The target is the bacterial GTP-binding protein EngB, or possibly one domain of it, and the binder is a 78-residue helical minibinder. All structures here are computed rather than measured, as is every verdict on whether an edit strengthens, weakens or maintains binding.

Target sequence: MQVDYRLQDIEHTIKDRGLLYPIDVLVVGATGTGKSSTINALMNSNVAKVGEGVEPETQMISSHSLHKYLRFHDSAGLGDGLEADKRHSKAIIEKLCQPCTVNEQQYGFIDLVLVILDGGSRDLGTAMQLLEHVVMKNISADRVVVAINQADVAMKGRHWQHQLKQPDLQLAQFLDQKAHSVQQRLRDSAGKTVALPICYSAYHGYHLELLMDALVNQFPHQRRALPRK

Starting design: SEERRPLRRFFQTVQRILVRRGLEEILRLFRRFRRSGSSRYLRRVLRLLRRRGGRNRYYIHRIEQLLRLLIVALERRR

Predicted complex (target, then binder):
């Protein structure tokens, strides 16, 4: 994806709505969902550490500016095990509660959350629990975008058109069903509705522009109120 | 009233977006496709969508992706 994709539209939206910039997007996902690969693909560079299956280095959140209007915050992969999950969840909550001060006024620092689910996994449990119990408890649903990575392997690699780098109709229908299932599950468990998840592939560059369009479409209409405890 | 069941969700998605975004000319063409089954109306919908942008870009992009899949599927058929 080109770094300047929709730059003028992003600038106009921010200025028209009086938003703080850059728009700060917290990227959340379990290990193996391709969170860092997604950030690299959106930024068209290797700025985020790519370590599929690697132990998380830290629970530190790193920041990567796309341009002056959009910044991504990478919550390092959770790793395996309950204790790593607790540290990662705590770091996400702290980031979602972080204030910023502009002209003696305080606002919430994070504007949007991008939650990345693994389309190749049969079980969305860990990632869905993070979405349901951590993200949705700490930011309004209208500031949450859910996306499903690894669309190419969602049917074990079948029905992906390798030369065209896109699904055939059968895979597209399977992905649509999976996206609706995630949306319905969140409605059932948390009483919240998010936009239909975008299914994409960071590896193949499939639907990266659509993912960016989903983020821009979810830009808030007002600055984030200071989070309460 | 013959919609293909495997494609029903995609048709419902396209129609819902067109209604919610007030894209009336395009909605009329999409309804003509649904009645006739002819992919030529989907191609006309695609051409009209390319002329629209701005704040509707996300929704237009979603429809374009669905329509390209549908056109290929319908034209590869017997």
């Amino acid at each position: 994806m080109q770094v300047d994709y929709r730059l003028q539209d992003i600038e106009h939206t921010i200025k028209d709505r009086g938003l703080l910039y850059p728009i700060d997007v917290l990227v959340v996902g379990a290990t193996g969902t391709g969170k860092s690969s997604t950030i690299n693909a959106l930024m068209n560079s290797n700025v985020a550490k790519v370590g599929e299956g690697v132990e998380p280095e830290t629970q530190m959140i790193s920041s990567h500016s796309l341009h002056k209007y959009l910044r991504f915050h990478d919550s390092a992969g959770l790793g395996d095990g309950l204790e790593a999950d607790k540290r990662h969840s705590k770091a996400i909550i702290e980031k979602l509660c972080q204030p910023c001060t502009v002209n003696e006024q305080q606002y919430g620092f994070i504007d949007l959350v991008l939650v990345i689910l693994d389309g190749g996994s049969r079980d969305l449990g860990t990632a869905m629990q993070l979405l349901e119990h951590v993200v949705m408890k700490n930011i309004s649903a209208d500031r949450v975008v859910v996306a499903i990575n690894q669309a190419d392997v969602a049917m074990k690699g079948r029905h992906w058109q390798h030369q065209l780098k896109q699904p055939d109709l059968q895979l597209a229908q399977f992905l649509d069903q999976k996206a609706h299932s995630v949306q319905q599950r969140l409605r059932d468990s948390a009483g919240k509705t998010v936009a239909l998840p975008i299914c994409y592939s960071a590896y193949h560059g499939y639907h990266l522009e659509l993912l960016m369009d989903a983020l821009v479409n979810q830009f808030p209409h007002q600055r984030r109120a200071l989070p309460r405890k | 009233s013959e919609e293909r069941r495997p494609l029903r969700r995609f048709f419902q998605t396209v129609q819902r977006i067109l209604v919610r975004r007030g894209l009336e000319e395009i909605l009329r063409l999409f309804r003509r496709f649904r009645r006739s089954g002819s992919s030529r109306y989907l191609r006309r919908v695609l051409r009209l969508l390319r002329r629209r942008g701005g704040r509707n870009r996300y929704y237009i992009h979603r429809i374009e992706q669905l329509l390209r899949l549908l056109i290929v599927a319908l034209e590869r058929r017997r």

The starting design meets the target with its first and fourth helices. On helix 1, Pro6, Leu7, Arg9 and Phe10 lie along the target helix running from Leu169 to His180, with Arg9 forming a salt bridge to Asp176. On helix 4, Tyr58 rests against the target's Ile198, Leu210, Asp213, Ala214 and Asn217, while Arg57 and His61 both engage Asp213. Farther along, Gln65, Leu69 and Ala73 touch His207, Ala172 and Leu169, respectively.

Each design below is made from, and compared with, the best so far, called the parent. Residues numbered above 78 always belong to the target; lower numbers belong to the binder unless marked otherwise.

## Design 1: positions 61 and 69

If the binder takes on His61Arg and Leu69Val, its complex with the target is predicted to form less readily. On helix 4, Arg61 forms salt bridges with Glu209 and Asp213 but gives up the histidine's packing on Leu210. The shorter Val69 touches Leu169 instead of Ala172. Meanwhile, Arg57 loses its salt bridge to Asp213 and sits near the target's like-charged Arg6, which may offset the gains. The parent stays.

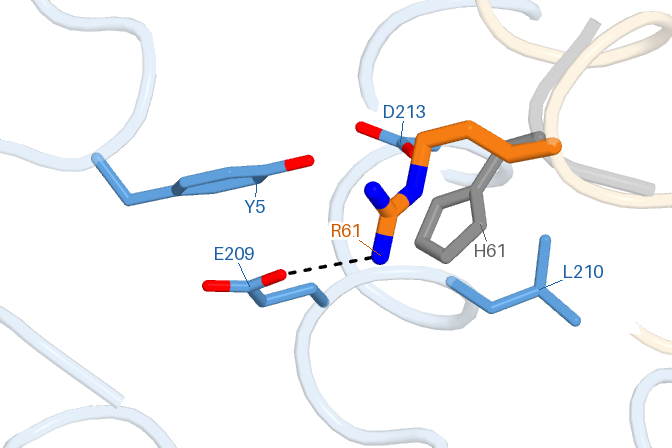
His61Arg beside target Tyr5, Glu209, Leu210 and Asp213, with the old side chain gray, the new one orange and target residues blue. In every panel, a dashed line is a polar contact in that particular model; the discussion ignores those that don't recur across predictions.

## Design 2: positions 9, 54 and 61

The bottom line on Arg9Tyr, Gly54Pro and His61Arg is greatly improved predicted binding. Tyr9 trades a salt bridge for a hydrogen bond to Asp176 and lays its ring along Gln173, Asp176 and Gln177. Arg62 takes over the charge pairing with Asp176. Arg61 bridges to Asp213, despite lying close to the target's Arg6. Pro54 makes no lasting contact, though proline may stiffen its loop. The credit cannot be divided among the edits, and all three carry forward in the new parent.

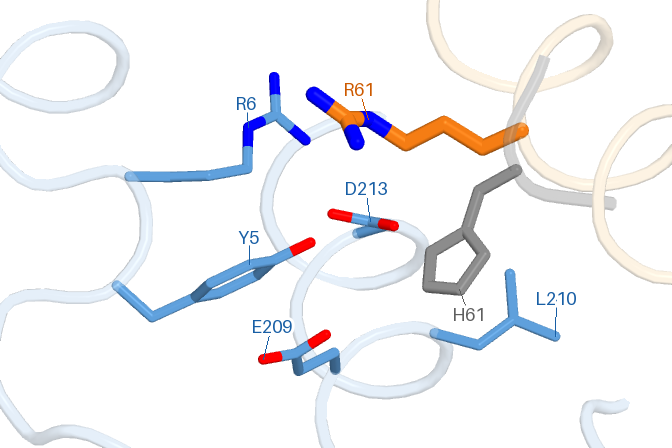
His61Arg with target Arg6, Glu209, Leu210 and Asp213.

## Design 3: positions 9, 65 and 76

The predicted affinity of the Tyr9Asn, Gln65Ser and Arg76Ala variant comes out far behind the parent's. Asn9 touches only His180, abandoning the tyrosine's packing and hydrogen bond. On helix 4, Ser65 merely grazes His207, to which glutamine was hydrogen-bonded, and Ala76 removes a marginal contact with Gln161. The binder shifts, pulling Pro6 and Leu7 off Leu169. Losing the aromatic ring is a plausible cause, though it is not tested alone. The edits are dropped.

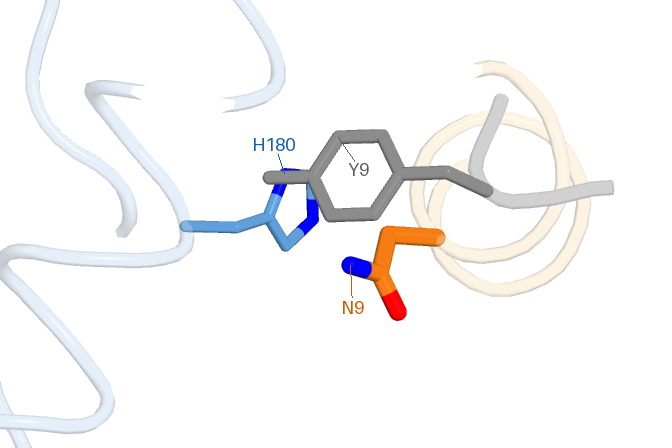
Tyr9Asn near target His180, with the old binder laid onto the new pose.

## Design 4: positions 57 and 62

Under Arg57Gln and Arg62Asn, modelled binding is severely impaired. No reliable placement of the binder emerges, so the new contacts are unknown. In the parent, Arg62 pairs with Asp176, while Arg57 has no stable partner. Stripping two positive charges from helix 4 may weaken its attraction to a site lined with acidic residues. The parent stands.

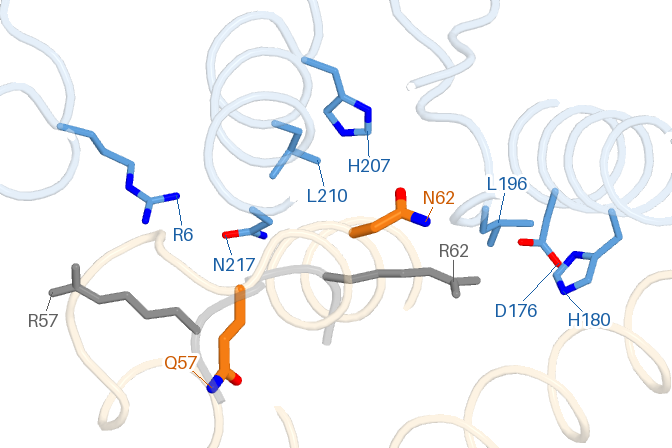
Arg62Asn and Arg57Gln with target residues including Arg6, Asp176 and Asn217.

## Design 5: positions 13 and 65

With Thr13Lys and Gln65Ser, the complex is expected to form more readily. Thr13, on helix 1, had no consistent contact, whereas the long, positive lysine reaches Asp176 for a salt bridge and hydrogen-bonds to His180. Ser65 keeps the hydrogen bond to His207 and packs there instead of on Leu210, which Tyr58 regains. Arg61 also moves clear of the target's Arg6. The lysine offers the most direct explanation, but the edits are not separated. This design becomes the parent.

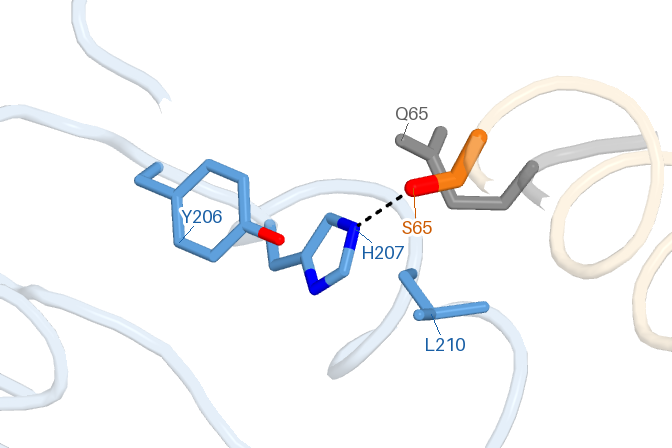
Gln65Ser with target Tyr206, His207 and Leu210.

## Design 6: positions 10 and 13

For Phe10Leu and Lys13Tyr, the bottom line is much poorer predicted binding. The binder cannot be placed with confidence. In the parent, the Phe10 ring covers Leu169, Ala172, Gln173 and Asp176, a surface that leucine may be too small to span. Tyrosine at 13 cannot supply the lysine's salt bridge. Either loss could matter, and neither edit is kept.

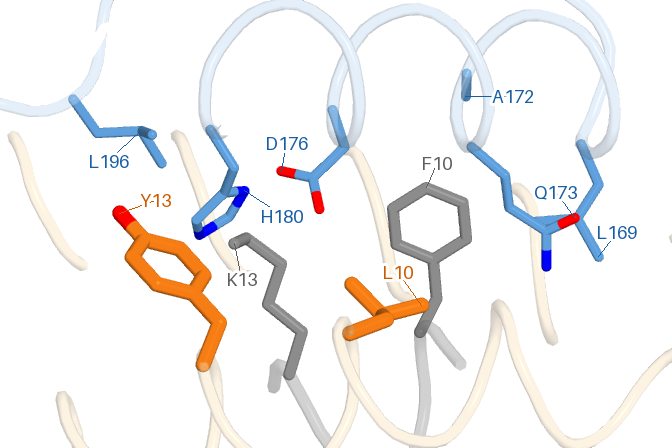
Lys13Tyr and Phe10Leu with target Leu169, Ala172, Gln173, Asp176 and His180.

## Design 7: positions 13, 54 and 62

Set against the parent, the Lys13Glu, Pro54Gln and Arg62Leu variant falls far behind in computed affinity. Glu13 puts a negative charge beside Asp176, replacing the salt bridge with likely repulsion, and the His180 hydrogen bond disappears. Gln54 loses the proline's contact with the target's Asp9. Leu62 gains packing on Leu210, but Arg61 lets go of the target's Tyr5 and its packing on Glu209. The charge reversal is the leading suspect, and the parent stays.

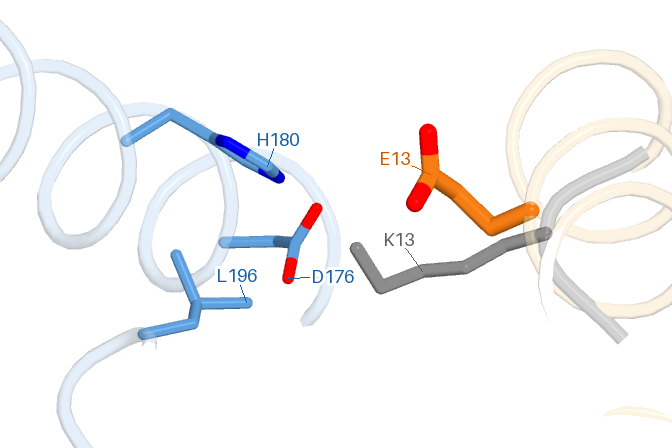
Lys13Glu with target Asp176, His180 and Leu196.

## Design 8: positions 6 and 21

Predicted binding under Pro6Leu and Arg21Val is improved. Leu6 packs on Leu169, Gln170 and Gln173, just as proline did, and position 21 stays off the target, so the contacts do not explain the gain. Leucine may fit this surface more snugly or favor a more regular helix 1. Both edits pass into the new parent.

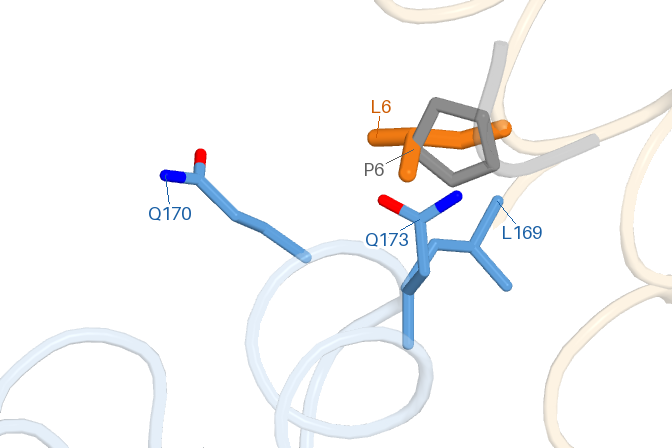
Pro6Leu against target Leu169, Gln170 and Gln173.

## Design 9: positions 69 and 70

If the binder receives Leu69Val and Leu70Ile, the complex is predicted to form about as readily. In this parent, Leu69 rests on Gln166 and Pro167 in a target loop. Valine touches Asp168 and Leu169 instead, and Arg68 gains a backbone hydrogen bond with Gln166. Ile70 gives up only a faint contact with Leu169. The exchange looks even, and the parent is retained.

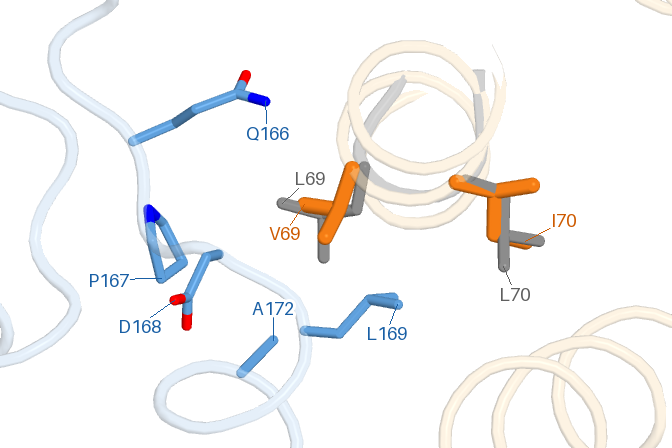
Leu69Val and Leu70Ile with target Gln166, Pro167, Asp168 and Leu169.

## Design 10: positions 2 and 10

The bottom line on Glu2Asp and Phe10Tyr is poorer computed binding. Asp2 loses only a glancing contact with Gln170. Tyr10 keeps the ring's packing and adds hydrogen bonds to the backbone of Ala172 and Gln173. However, Lys13 loses its packing on Asp176 and its hydrogen bond to His180, so accommodating the hydroxyl may cost more than it brings. The edits are discarded.

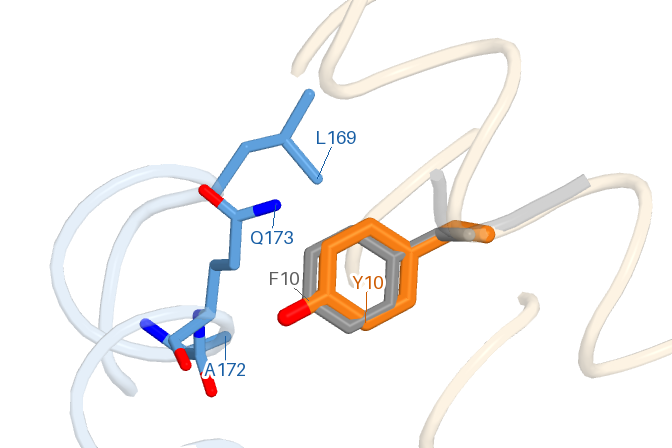
Phe10Tyr against target Leu169, Ala172 and Gln173.

## Design 11: positions 15, 26 and 69

The Gln15Glu, Ile26Val and Leu69Val variant comes out about even with the parent in predicted affinity. Position 15 on helix 1 and position 26 on helix 2 have no regular contact before or after. Val69 repeats its move to Asp168 and Leu169. The parent stays.

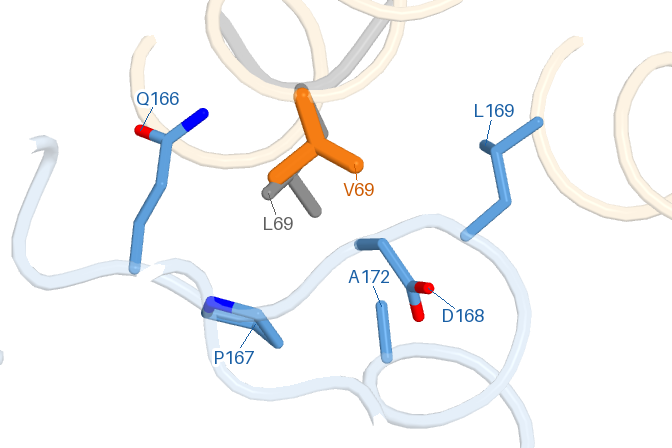
Leu69Val with target Gln166, Pro167, Asp168 and Leu169.

## Design 12: positions 44 and 69

Under Arg44Glu and Leu69Val, modelled binding is essentially preserved. Val69 behaves as before, and position 44, on helix 3, engages the target with neither charge. The contrast with Lys13Glu suggests that a charge reversal matters mainly where it faces a target charge. Neither edit is adopted.

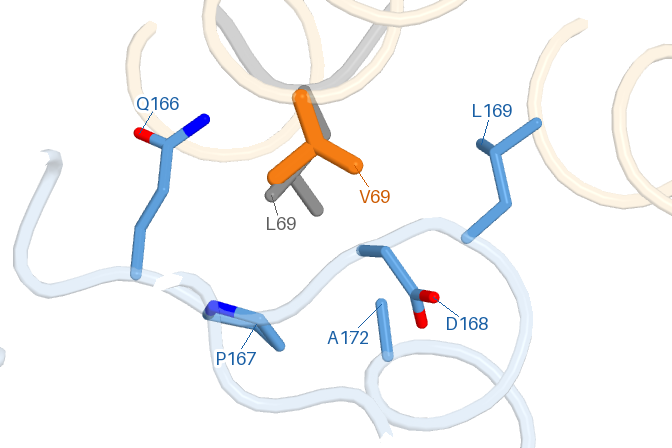
Leu69Val beside the target stretch from Gln166 to Leu169.

## Design 13: positions 23 and 69

With Leu23Met and Leu69Val, the complex is expected to form about as readily. Position 23 lies in a loop that makes no sustained target contact. Val69 again meets Asp168 and Leu169, and backbone hydrogen bonds appear between Pro54 and the target's Arg6 and between Arg68 and Gln166. They bring no clear advantage, so the parent remains.

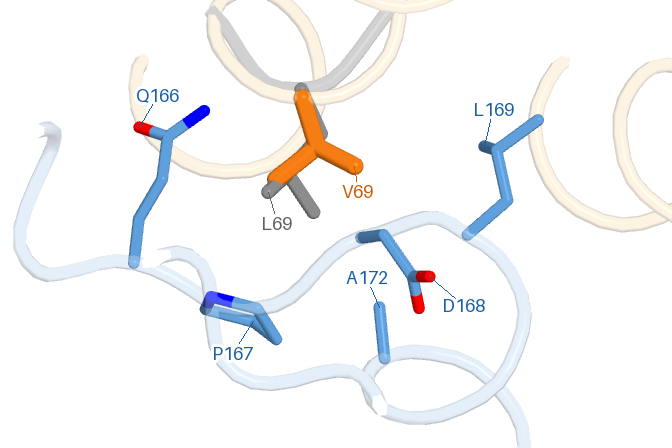
Leu69Val near target Pro167, Asp168, Leu169 and Ala172.

## Design 14: positions 58, 68 and 69

For Tyr58Ala, Arg68Ile and Leu69Ala, the bottom line is much poorer predicted binding. Ala58 contacts only Asp213, vacating the surface that tyrosine covered on Ile198, Leu210, Ala214 and Asn217. Ile68 gains packing on Gln166, but Ala69 only brushes the target. Uncovering the largely hydrophobic patch under Tyr58 is probably the main cost, although the loss at 69 may contribute. The edits are dropped.

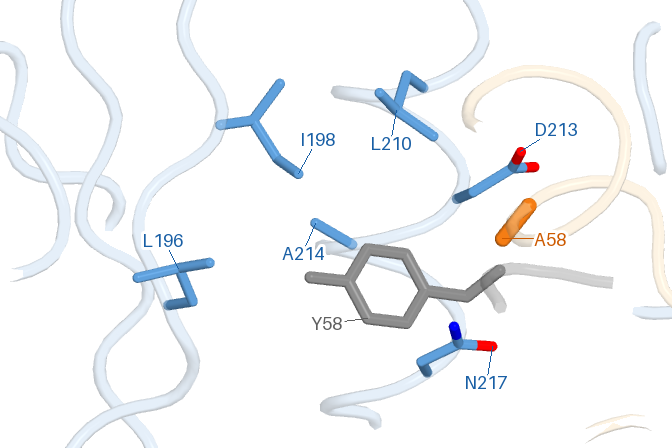
Tyr58Ala with target Ile198, Leu210, Asp213, Ala214 and Asn217.

## Design 15: positions 8, 55 and 72

In computed affinity, the Arg8Asn, Arg55Lys and Val72Ala variant is about level with the parent. Position 8 on helix 1 and loop position 55 have no settled target partner. Ala72 loses most of the valine's contact with Leu164, which suggests that this packing at the far end of helix 4 contributes little. The parent is kept.

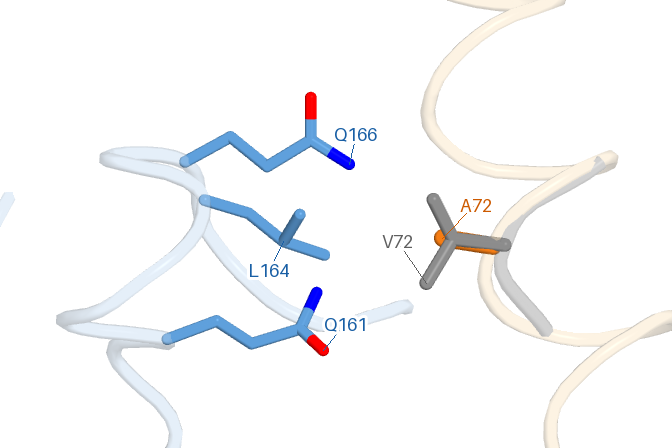
Val72Ala with target Gln161, Leu164 and Gln166.

## Design 16: positions 3 and 69

Predicted binding under Glu3Gln and Leu69Val is about unchanged. Gln3, at the start of helix 1, lightly touches Leu169, where glutamate had no lasting contact. Val69 once more swaps Gln166 and Pro167 for Asp168 and Leu169. The parent stays.

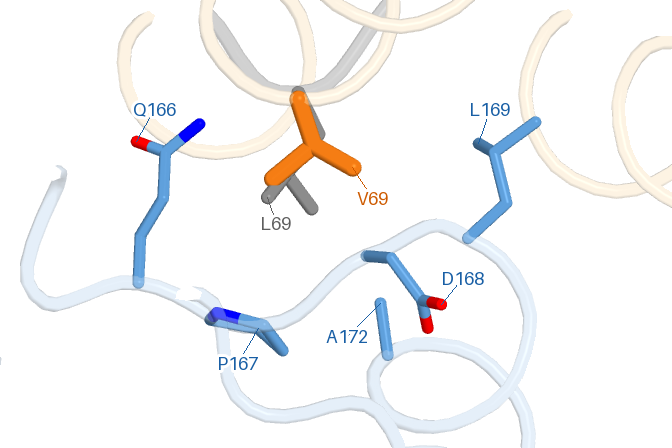
Leu69Val alongside target Gln166, Pro167, Asp168 and Leu169.

## The final design and what the target wants

Design 8 is the best overall, with a confidently modelled interface and far better predicted binding than the start. It carries Pro6Leu, Arg9Tyr, Thr13Lys, Arg21Val, Gly54Pro, His61Arg and Gln65Ser.

Final sequence: SEERRLLRYFFQKVQRILVRVGLEEILRLFRRFRRSGSSRYLRRVLRLLRRRGPRNRYYIRRIESLLRLLIVALERRR

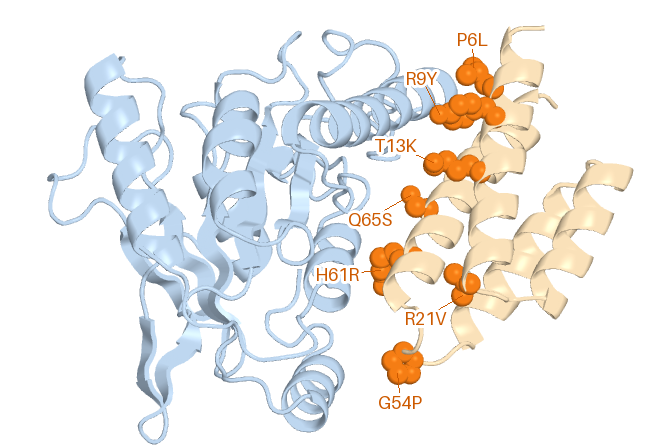
The whole final complex, with the target pale blue, the binder pale orange and side chains that differ from the start as orange spheres.

Because the edits come in groups, preferences at single positions are inferences. On helix 1, the predictions favor leucines at 6 and 7 against Leu169, tyrosine at 9 along Gln173 and Asp176, phenylalanine at 10, and a long, positive side chain at 13 that reaches Asp176 and His180.

On helix 4, they favor a large aromatic at 58 over Ile198, Leu210 and Ala214, and keeping the arginines at 57 and 62. Arg61 pairs with Glu209 and Asp213, and Ser65 hydrogen-bonds to His207, but both edits also appear in weaker designs, so their value may depend on their neighbors. In the final background, position 69 accepts leucine or valine, and 72 accepts valine or alanine.

The predictions argue against placing a negative charge beside Asp176, shrinking the aromatics at 9, 10 or 58, and adding a hydrogen bond at the expense of established contacts nearby.